Designing a nanobody against a YkyA family protein

A phenylalanine on a helical face is the landmark of this site on the target, a YkyA family protein from Paenibacillus larvae. Nothing here was measured: both the structures and the outcomes are computed predictions.

Target sequence: MEKWKGNIEQRKQLLDQKKTGITQAEERLKGIDSEIGKIKSGELKEKAVKMNQAYQDRIKTFGDLYGAYEKAFEQEEELVKSFEKVPTDLNEIKTKVTSYNDSYQKVNELKNKLNKETDQFNQAKDSLYQSAVKKG

Starting nanobody: EVQLVESGGGLVQAGGSLRLSCVASGITIEDRVTAWYRQPPGNERDWVATILEFGIIEADSVKGRFTVSRDNAKNTLYLQMNSLEPEDTATYYCWDLTNYIWGQGTLVTVSS

Co-folded model of the target and the binder:
Amino acid sequence: MEKWKGNIEQRKQLLDQKKTGITQAEERLKGIDSEIGKIKSGELKEKAVKMNQAYQDRIKTFGDLYGAYEKAFEQEEELVKSFEKVPTDLNEIKTKVTSYNDSYQKVNELKNKLNKETDQFNQAKDSLYQSAVKKG
Amino acid sequence: EVQLVESGGGLVQAGGSLRLSCVASGITIEDRVTAWYRQPPGNERDWVATILEFGIIEADSVKGRFTVSRDNAKNTLYLQMNSLEPEDTATYYCWDLTNYIWGQGTLVTVSS
Repeated sequence: MEKWKGNIEQRKQLLDQKKTGITQAEERLKGIDSEIGKIKSGELKEKAVKMNQAYQDRIKTFGDLYGAYEKAFEQEEELVKSFEKVPTDLNEIKTKVTSYNDSYQKVNELKNKLNKETDQFNQAKDSLYQSAVKKG
Repeated sequence: EVQLVESGGGLVQAGGSLRLSCVASGITIEDRVTAWYRQPPGNERDWVATILEFGIIEADSVKGRFTVSRDNAKNTLYLQMNSLEPEDTATYYCWDLTNYIWGQGTLVTVSS
């Protein structure tokens, strides 16, 4: 019990740190449309737009993931609490396990989506860099 | 088909130790919600421990004496029981809470 309490608190803290980083990234993106608008090469400008869109998609997906984690932590805590009762109510546990599993399935789906969007961003960034060097 | 098979039960003197095994087939036990329960003679099933993806929780009655572990390569859940007492006498069951499958149980008898 004590190890689990430490573990979930650590996971909550790591998630909050990631949210802070995303908020800072959103601030740095202000004005990026204006900087893209200054690009004279049509090819470089198009690739910069694609890179910025991929980055925006990642930010949105992380927001969804943050919310899914908050729900999953709540369901995890409710399940753990149910085991403290004696005798154990097996029907109550069945319901809470289902809710726990569903919430972490959603977390895993969004993690996979975020990983894919990260790959798309890196590809768009590399594509822009290669075109800038080639034209340069 | 999902199947759980417990083993390792037997007769042991008070203060002794046993390690129970639960071998799963038809599922991968890694990252599954699984539990150990026990049923003392003439009594209802009691919760012993639950393994979640991110941690293990144990009943207060076995805290410090029982340890749960998992060997993913062998698809096996373990219950290490130390400092056994006569009140630990029970049939011990492995339970897959995700699929609601119980094992057949393994009997542990602790004599004074």

Numbering runs sequentially along each chain, not by an antibody scheme. That phenylalanine, target Phe83, was initially met by binder Trp47, Thr50, Ile57 and Leu97. Each design was made from the best so far, the incumbent, and compared with it.

1. Tyr100Gly, in the binder's CDR3, came out behind in the prediction. The tyrosine had rested against target Lys94, and with glycine the nanobody could not be placed reliably. Removing the side chain probably cost that contact and loosened the loop. The starting design remained the incumbent.

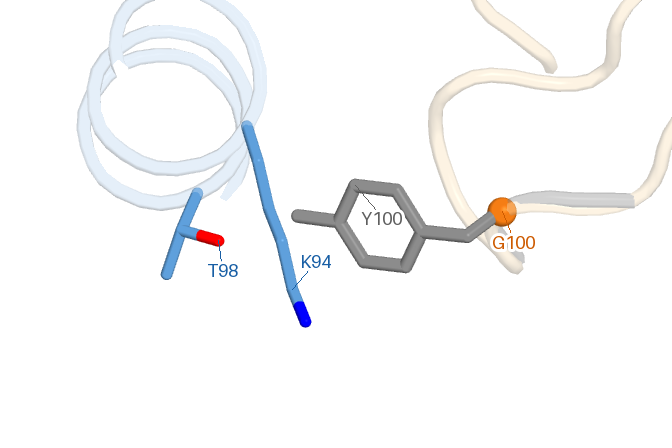
Tyr100Gly laid onto the earlier pose near target Lys94 and Thr98, with the old side chain gray, the new one orange and target residues blue. In every panel, a dashed line is a polar contact in that particular model; the text follows the consensus of the predictions, so the two can differ.

2. Leu52Arg, in CDR2, was predicted to bind more weakly and was dropped. Leucine had only grazed target Trp4, Glu76, Leu79, Val80 and Tyr100, and arginine left the binding mode uncertain. A long, charged side chain may fit poorly in this mostly nonpolar patch, even with a glutamate nearby.

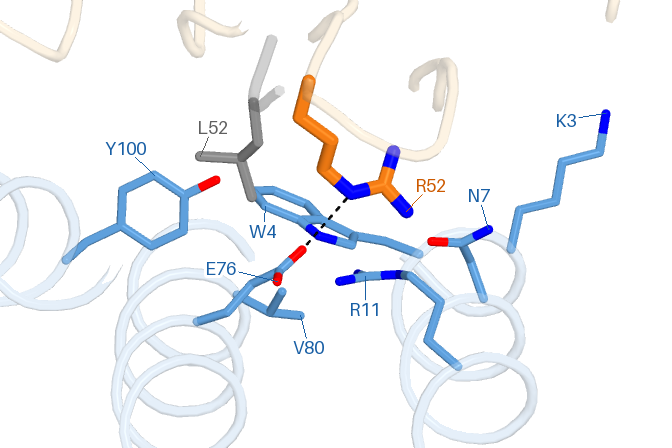
Leu52Arg among target residues including Trp4, Glu76, Val80 and Tyr100.

3. Thr34Leu in CDR1 and Tyr100Asp in CDR3 together came out far ahead in the prediction, and both were carried forward. Position 34 had no consistent target contact before or after. Asp100 still lay against target Lys94 and added a salt bridge to it. Elsewhere, binder Trp95 reached Lys94, and binder Glu58 and Thr98 gained hydrogen bonds to the target's Met1 backbone and Asn101, respectively. The charge pair is a plausible contributor, but neither edit was tested alone.

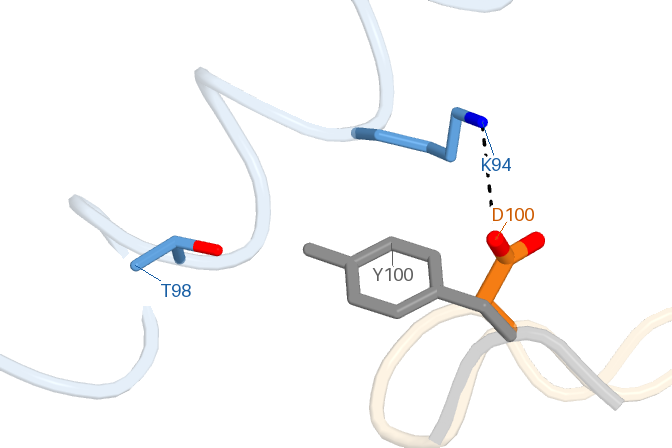
Tyr100Asp beside target Lys94 and Thr98.

4. Thr50Trp in CDR2, combined with Asp100Glu, was predicted to destabilize the complex severely, so neither was kept. Thr50 had touched target Phe83 and Asp100 had paired with Lys94, but this design had no dependable placement. Tryptophan may have crowded Phe83, or the longer glutamate may have spoiled the salt bridge geometry.

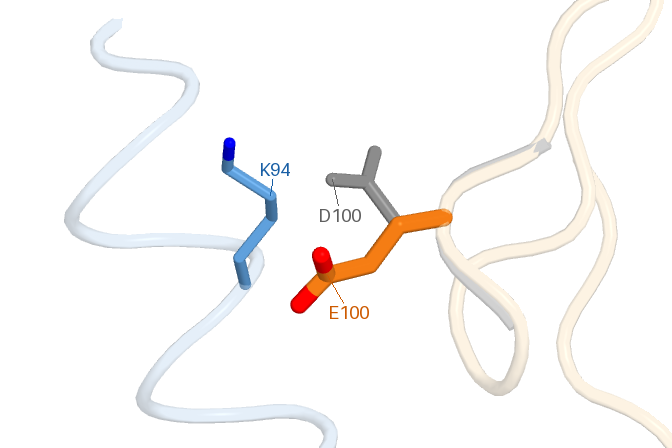
Asp100Glu laid onto the earlier pose beside target Lys94.

5. With Glu53Arg in CDR2, the nanobody was predicted to bind more tightly and became the incumbent. Glutamate had only brushed target Tyr100. Arginine lay against both Tyr100 and Tyr104, and its backbone formed a hydrogen bond to Tyr100. Its long chain and flat guanidinium group probably suit aromatic rings better than a carboxylate does.

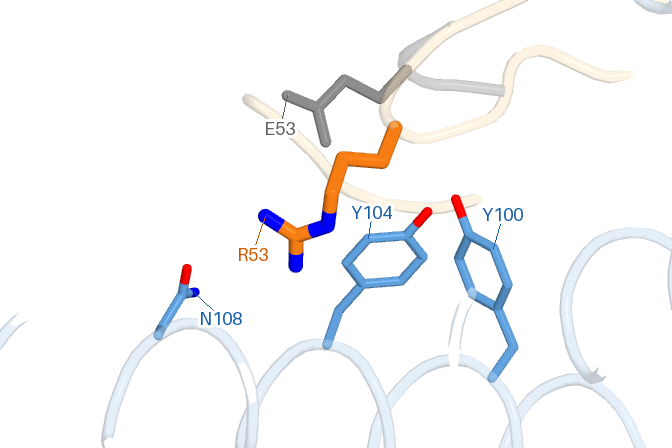
Glu53Arg with target Tyr100, Tyr104 and Asn108.

6. Phe54Leu in CDR2 and Leu97Phe in CDR3 came out behind in the prediction and were discarded. Leu54 kept the contact with target Arg11 but lost Tyr104. Phe97 added target Ile93 to its neighbours Phe83 and Val97, and binder Val33 reached Val97, while binder Trp95 lost Ile93 and Lys94. The cost could have come from removing the ring at 54, displacing Trp95, or both.

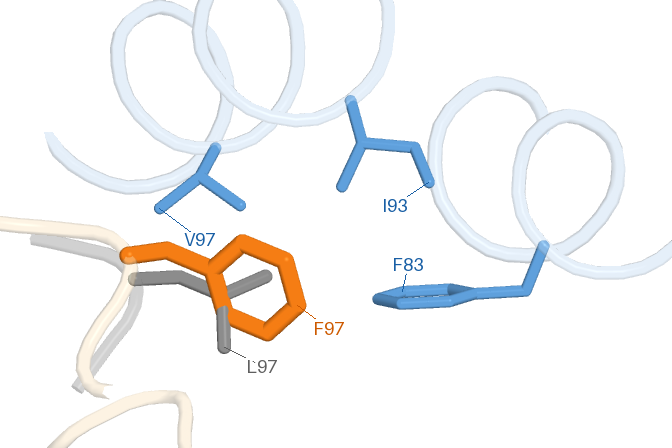
Leu97Phe with target Phe83, Ile93 and Val97.

7. Arg53Trp left predicted binding about the same, so arginine stayed. Tryptophan preserved the backbone hydrogen bond and the contacts with both target tyrosines, and added packing and a hydrogen bond with Asn101. Binder Val33 and Leu52 also gained contacts, to no net benefit. The tie suggests that a positive charge was not essential at 53.

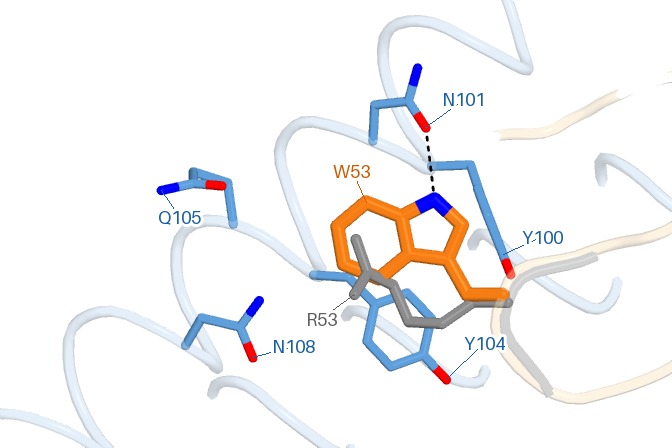
Arg53Trp near target residues including Tyr100, Asn101 and Tyr104.

8. Ile57Lys, in CDR2, was predicted to bind far more weakly and was rejected. Isoleucine had nestled among target Met1, Trp4, Val80 and Phe83, of which lysine kept only Val80. Binder Tyr37 and Trp102 also lost target Leu90, although Leu52 gained Leu79. A charge in this hydrophobic patch may have shifted the nanobody as a whole.

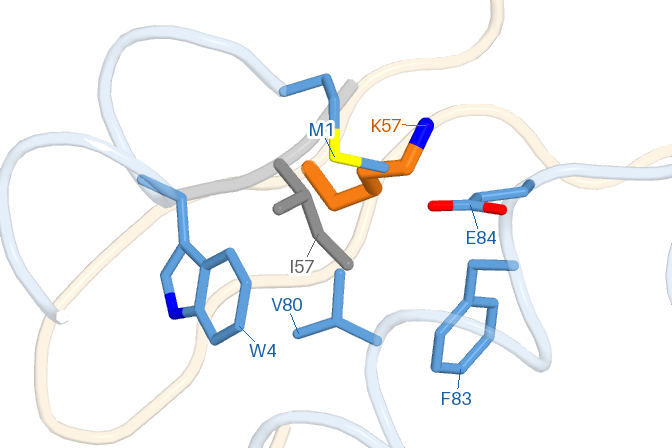
Ile57Lys with target Met1, Trp4, Val80, Phe83 and Glu84.

9. Ile57Met came out about level in the prediction, and isoleucine was retained. Methionine touched target Val80 and Glu84, giving up the same contacts that lysine had. Binder Trp47, Ile51 and Leu52 picked up target Glu84, Met1 and Trp4, respectively, while Arg53 lost its packing against the tyrosines. Lysine's penalty therefore seems more likely to have come from its charge than from the lost contacts at 57 alone.

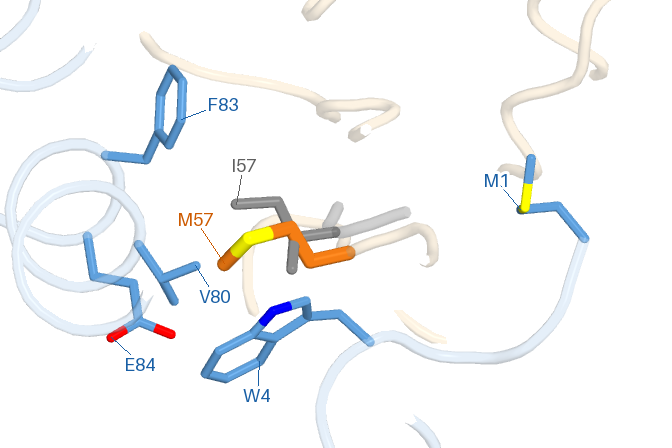
Ile57Met with target Met1, Trp4, Val80, Phe83 and Glu84.

10. Ala35Phe, in CDR1, fell far behind in the prediction and was not kept. Alanine had sat just within reach of target Phe83, and with phenylalanine no clear binding arrangement emerged. There was probably too little room for another ring here, however compatible the chemistry.

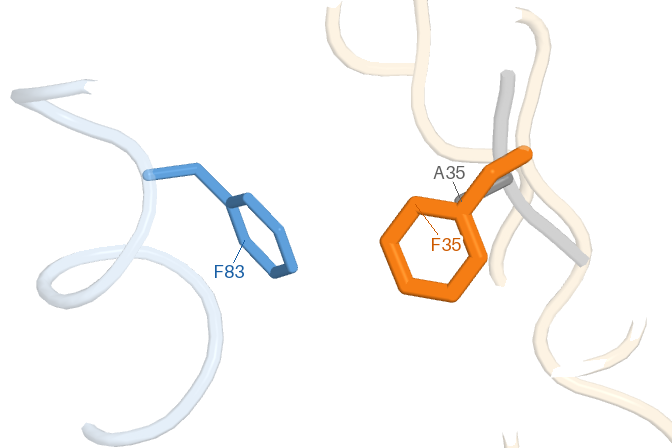
Ala35Phe beside target Phe83.

11. Asp31Asn in CDR1 and Thr98Ser in CDR3 made no appreciable difference to predicted binding, and the incumbent stood. Neither residue at 31 engaged the target consistently. Serine kept threonine's hydrogen bond to target Asn101, as might be expected of another small hydroxyl side chain, and binder Val33 gained contact with target Val97.

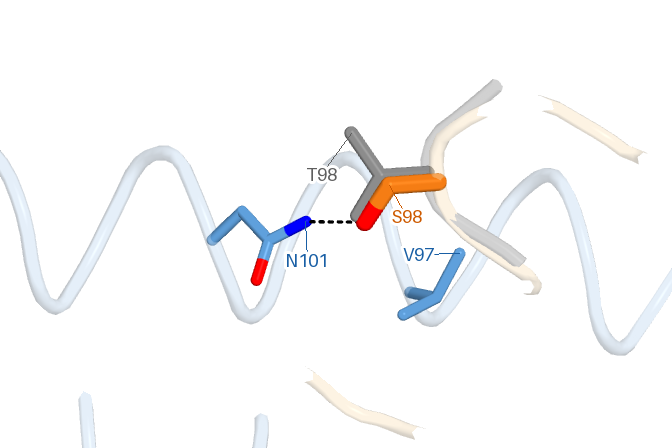
Thr98Ser with target Val97 and Asn101.

12. Thr50Leu and Leu52Ile, both in CDR2, were predicted to destabilize the complex and were set aside. Leu50 reached target Val80 as well as Phe83, Ile52 settled against Glu76, and Val33 gained Val97. However, binder Arg53 lost its backbone hydrogen bond and packing with target Tyr100, and Ile57 lost Phe83. The new shapes may have nudged the loop out of position, though the edits' separate effects are unknown.

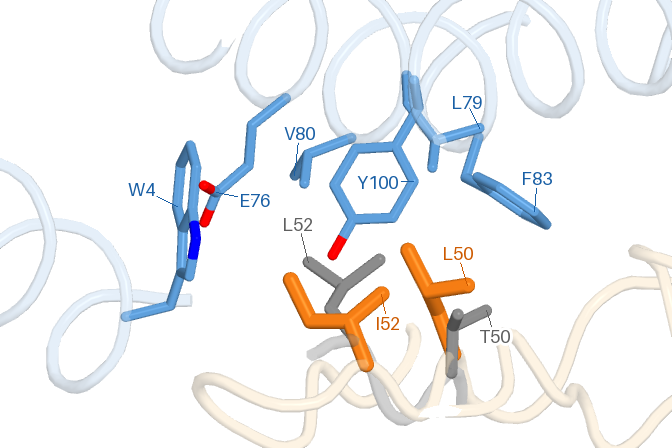
Thr50Leu and Leu52Ile near target residues including Glu76, Val80, Phe83 and Tyr100.

13. Leu97Ala, in CDR3, was predicted to stabilize the complex, making this design the incumbent. Alanine kept target Val97 but no longer reached Phe83, which binder Val33 and Ala35 now lay against. Binder Trp47 gained target Glu84, while Ile57 lost Met1. Trimming the side chain apparently let CDR1 close in on the ring.

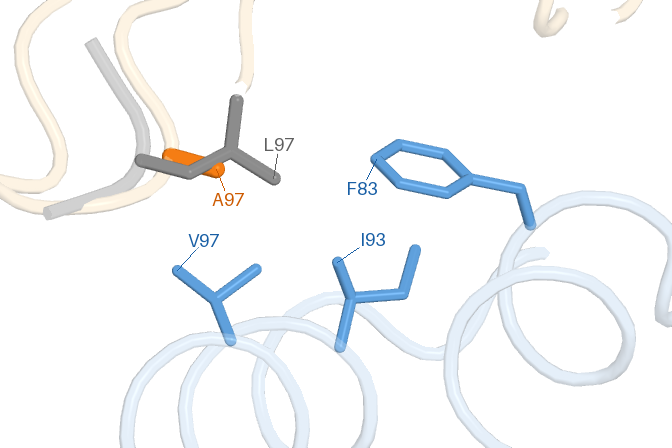
Leu97Ala with target Phe83, Ile93 and Val97.

14. Val33Leu in CDR1 and Ile51Phe in CDR2 gave a design predicted to bind more weakly, and neither was adopted. Leu33 kept target Phe83 but traded Val97 and Tyr100 for Leu79, while position 51 touched Met1 either way. Binder Ala35 lost Phe83, and Arg53 lost its backbone hydrogen bond and its contact with Tyr104. Extra bulk at either position may have disturbed the close fit.

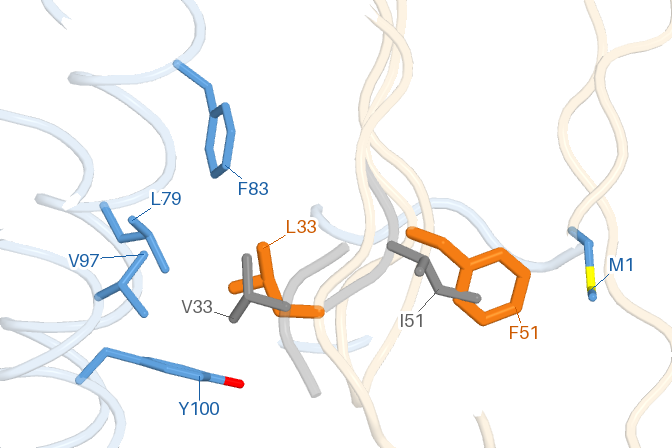
Val33Leu and Ile51Phe with target Met1, Leu79, Phe83, Val97 and Tyr100.

15. Ile56Thr, in CDR2, roughly tied in the prediction, leaving the incumbent in place. Both residues touched target Met1 and made backbone-to-backbone hydrogen bonds with Glu2 and Trp4, and binder Glu58 gained contact with target Lys3. Reliance on the main chain probably explains why a more polar side chain was tolerated.

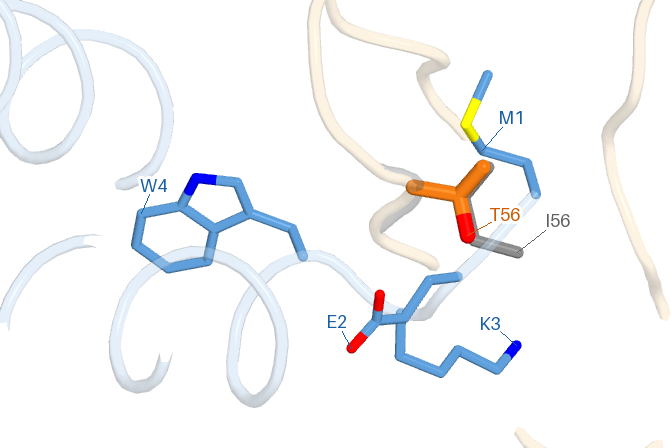
Ile56Thr alongside target Met1, Glu2, Lys3 and Trp4.

The best overall was design 13, which carried Thr34Leu, Glu53Arg, Leu97Ala and Tyr100Asp. It came out far ahead of the start in the prediction, with a confidently modelled interface.

Final nanobody: EVQLVESGGGLVQAGGSLRLSCVASGITIEDRVLAWYRQPPGNERDWVATILRFGIIEADSVKGRFTVSRDNAKNTLYLQMNSLEPEDTATYYCWDATNDIWGQGTLVTVSS

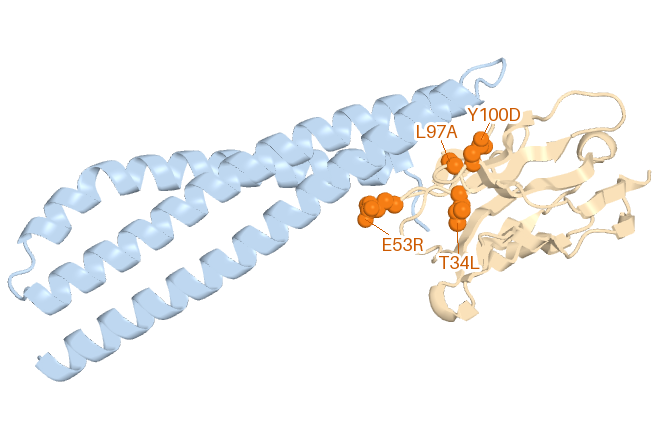
The final complex, with the target pale blue, the binder pale orange and the side chains that differ from the start as orange spheres.

The predictions favored a snug, largely nonpolar surround for target Phe83, built from binder Val33, Ala35, Trp47, Thr50, Ile57 and Trp95, with a small residue at 97 apparently making room. Position 57 accepted hydrophobic isoleucine or methionine. Binder Tyr37, Trp95 and Trp102 covered target Leu90, although their importance was not tested by edits.

Around this core, they favored arginine or tryptophan at 53 against the target's tyrosines. The best design also had aspartate at 100 facing target Lys94, whose benefit was seen only alongside Leu34, and phenylalanine at 54 against Arg11 and Tyr104. Threonine or serine at 98 supplied the hydrogen bond to Asn101, and isoleucine or threonine at 56 supported backbone pairing with the target's N-terminus.

The predictions argued against arginine at 52, lysine at 57, glycine at 100 and phenylalanine at 35. Larger residues at 33, 50, 51 and 97 also deserve caution, though each was tried only alongside another edit.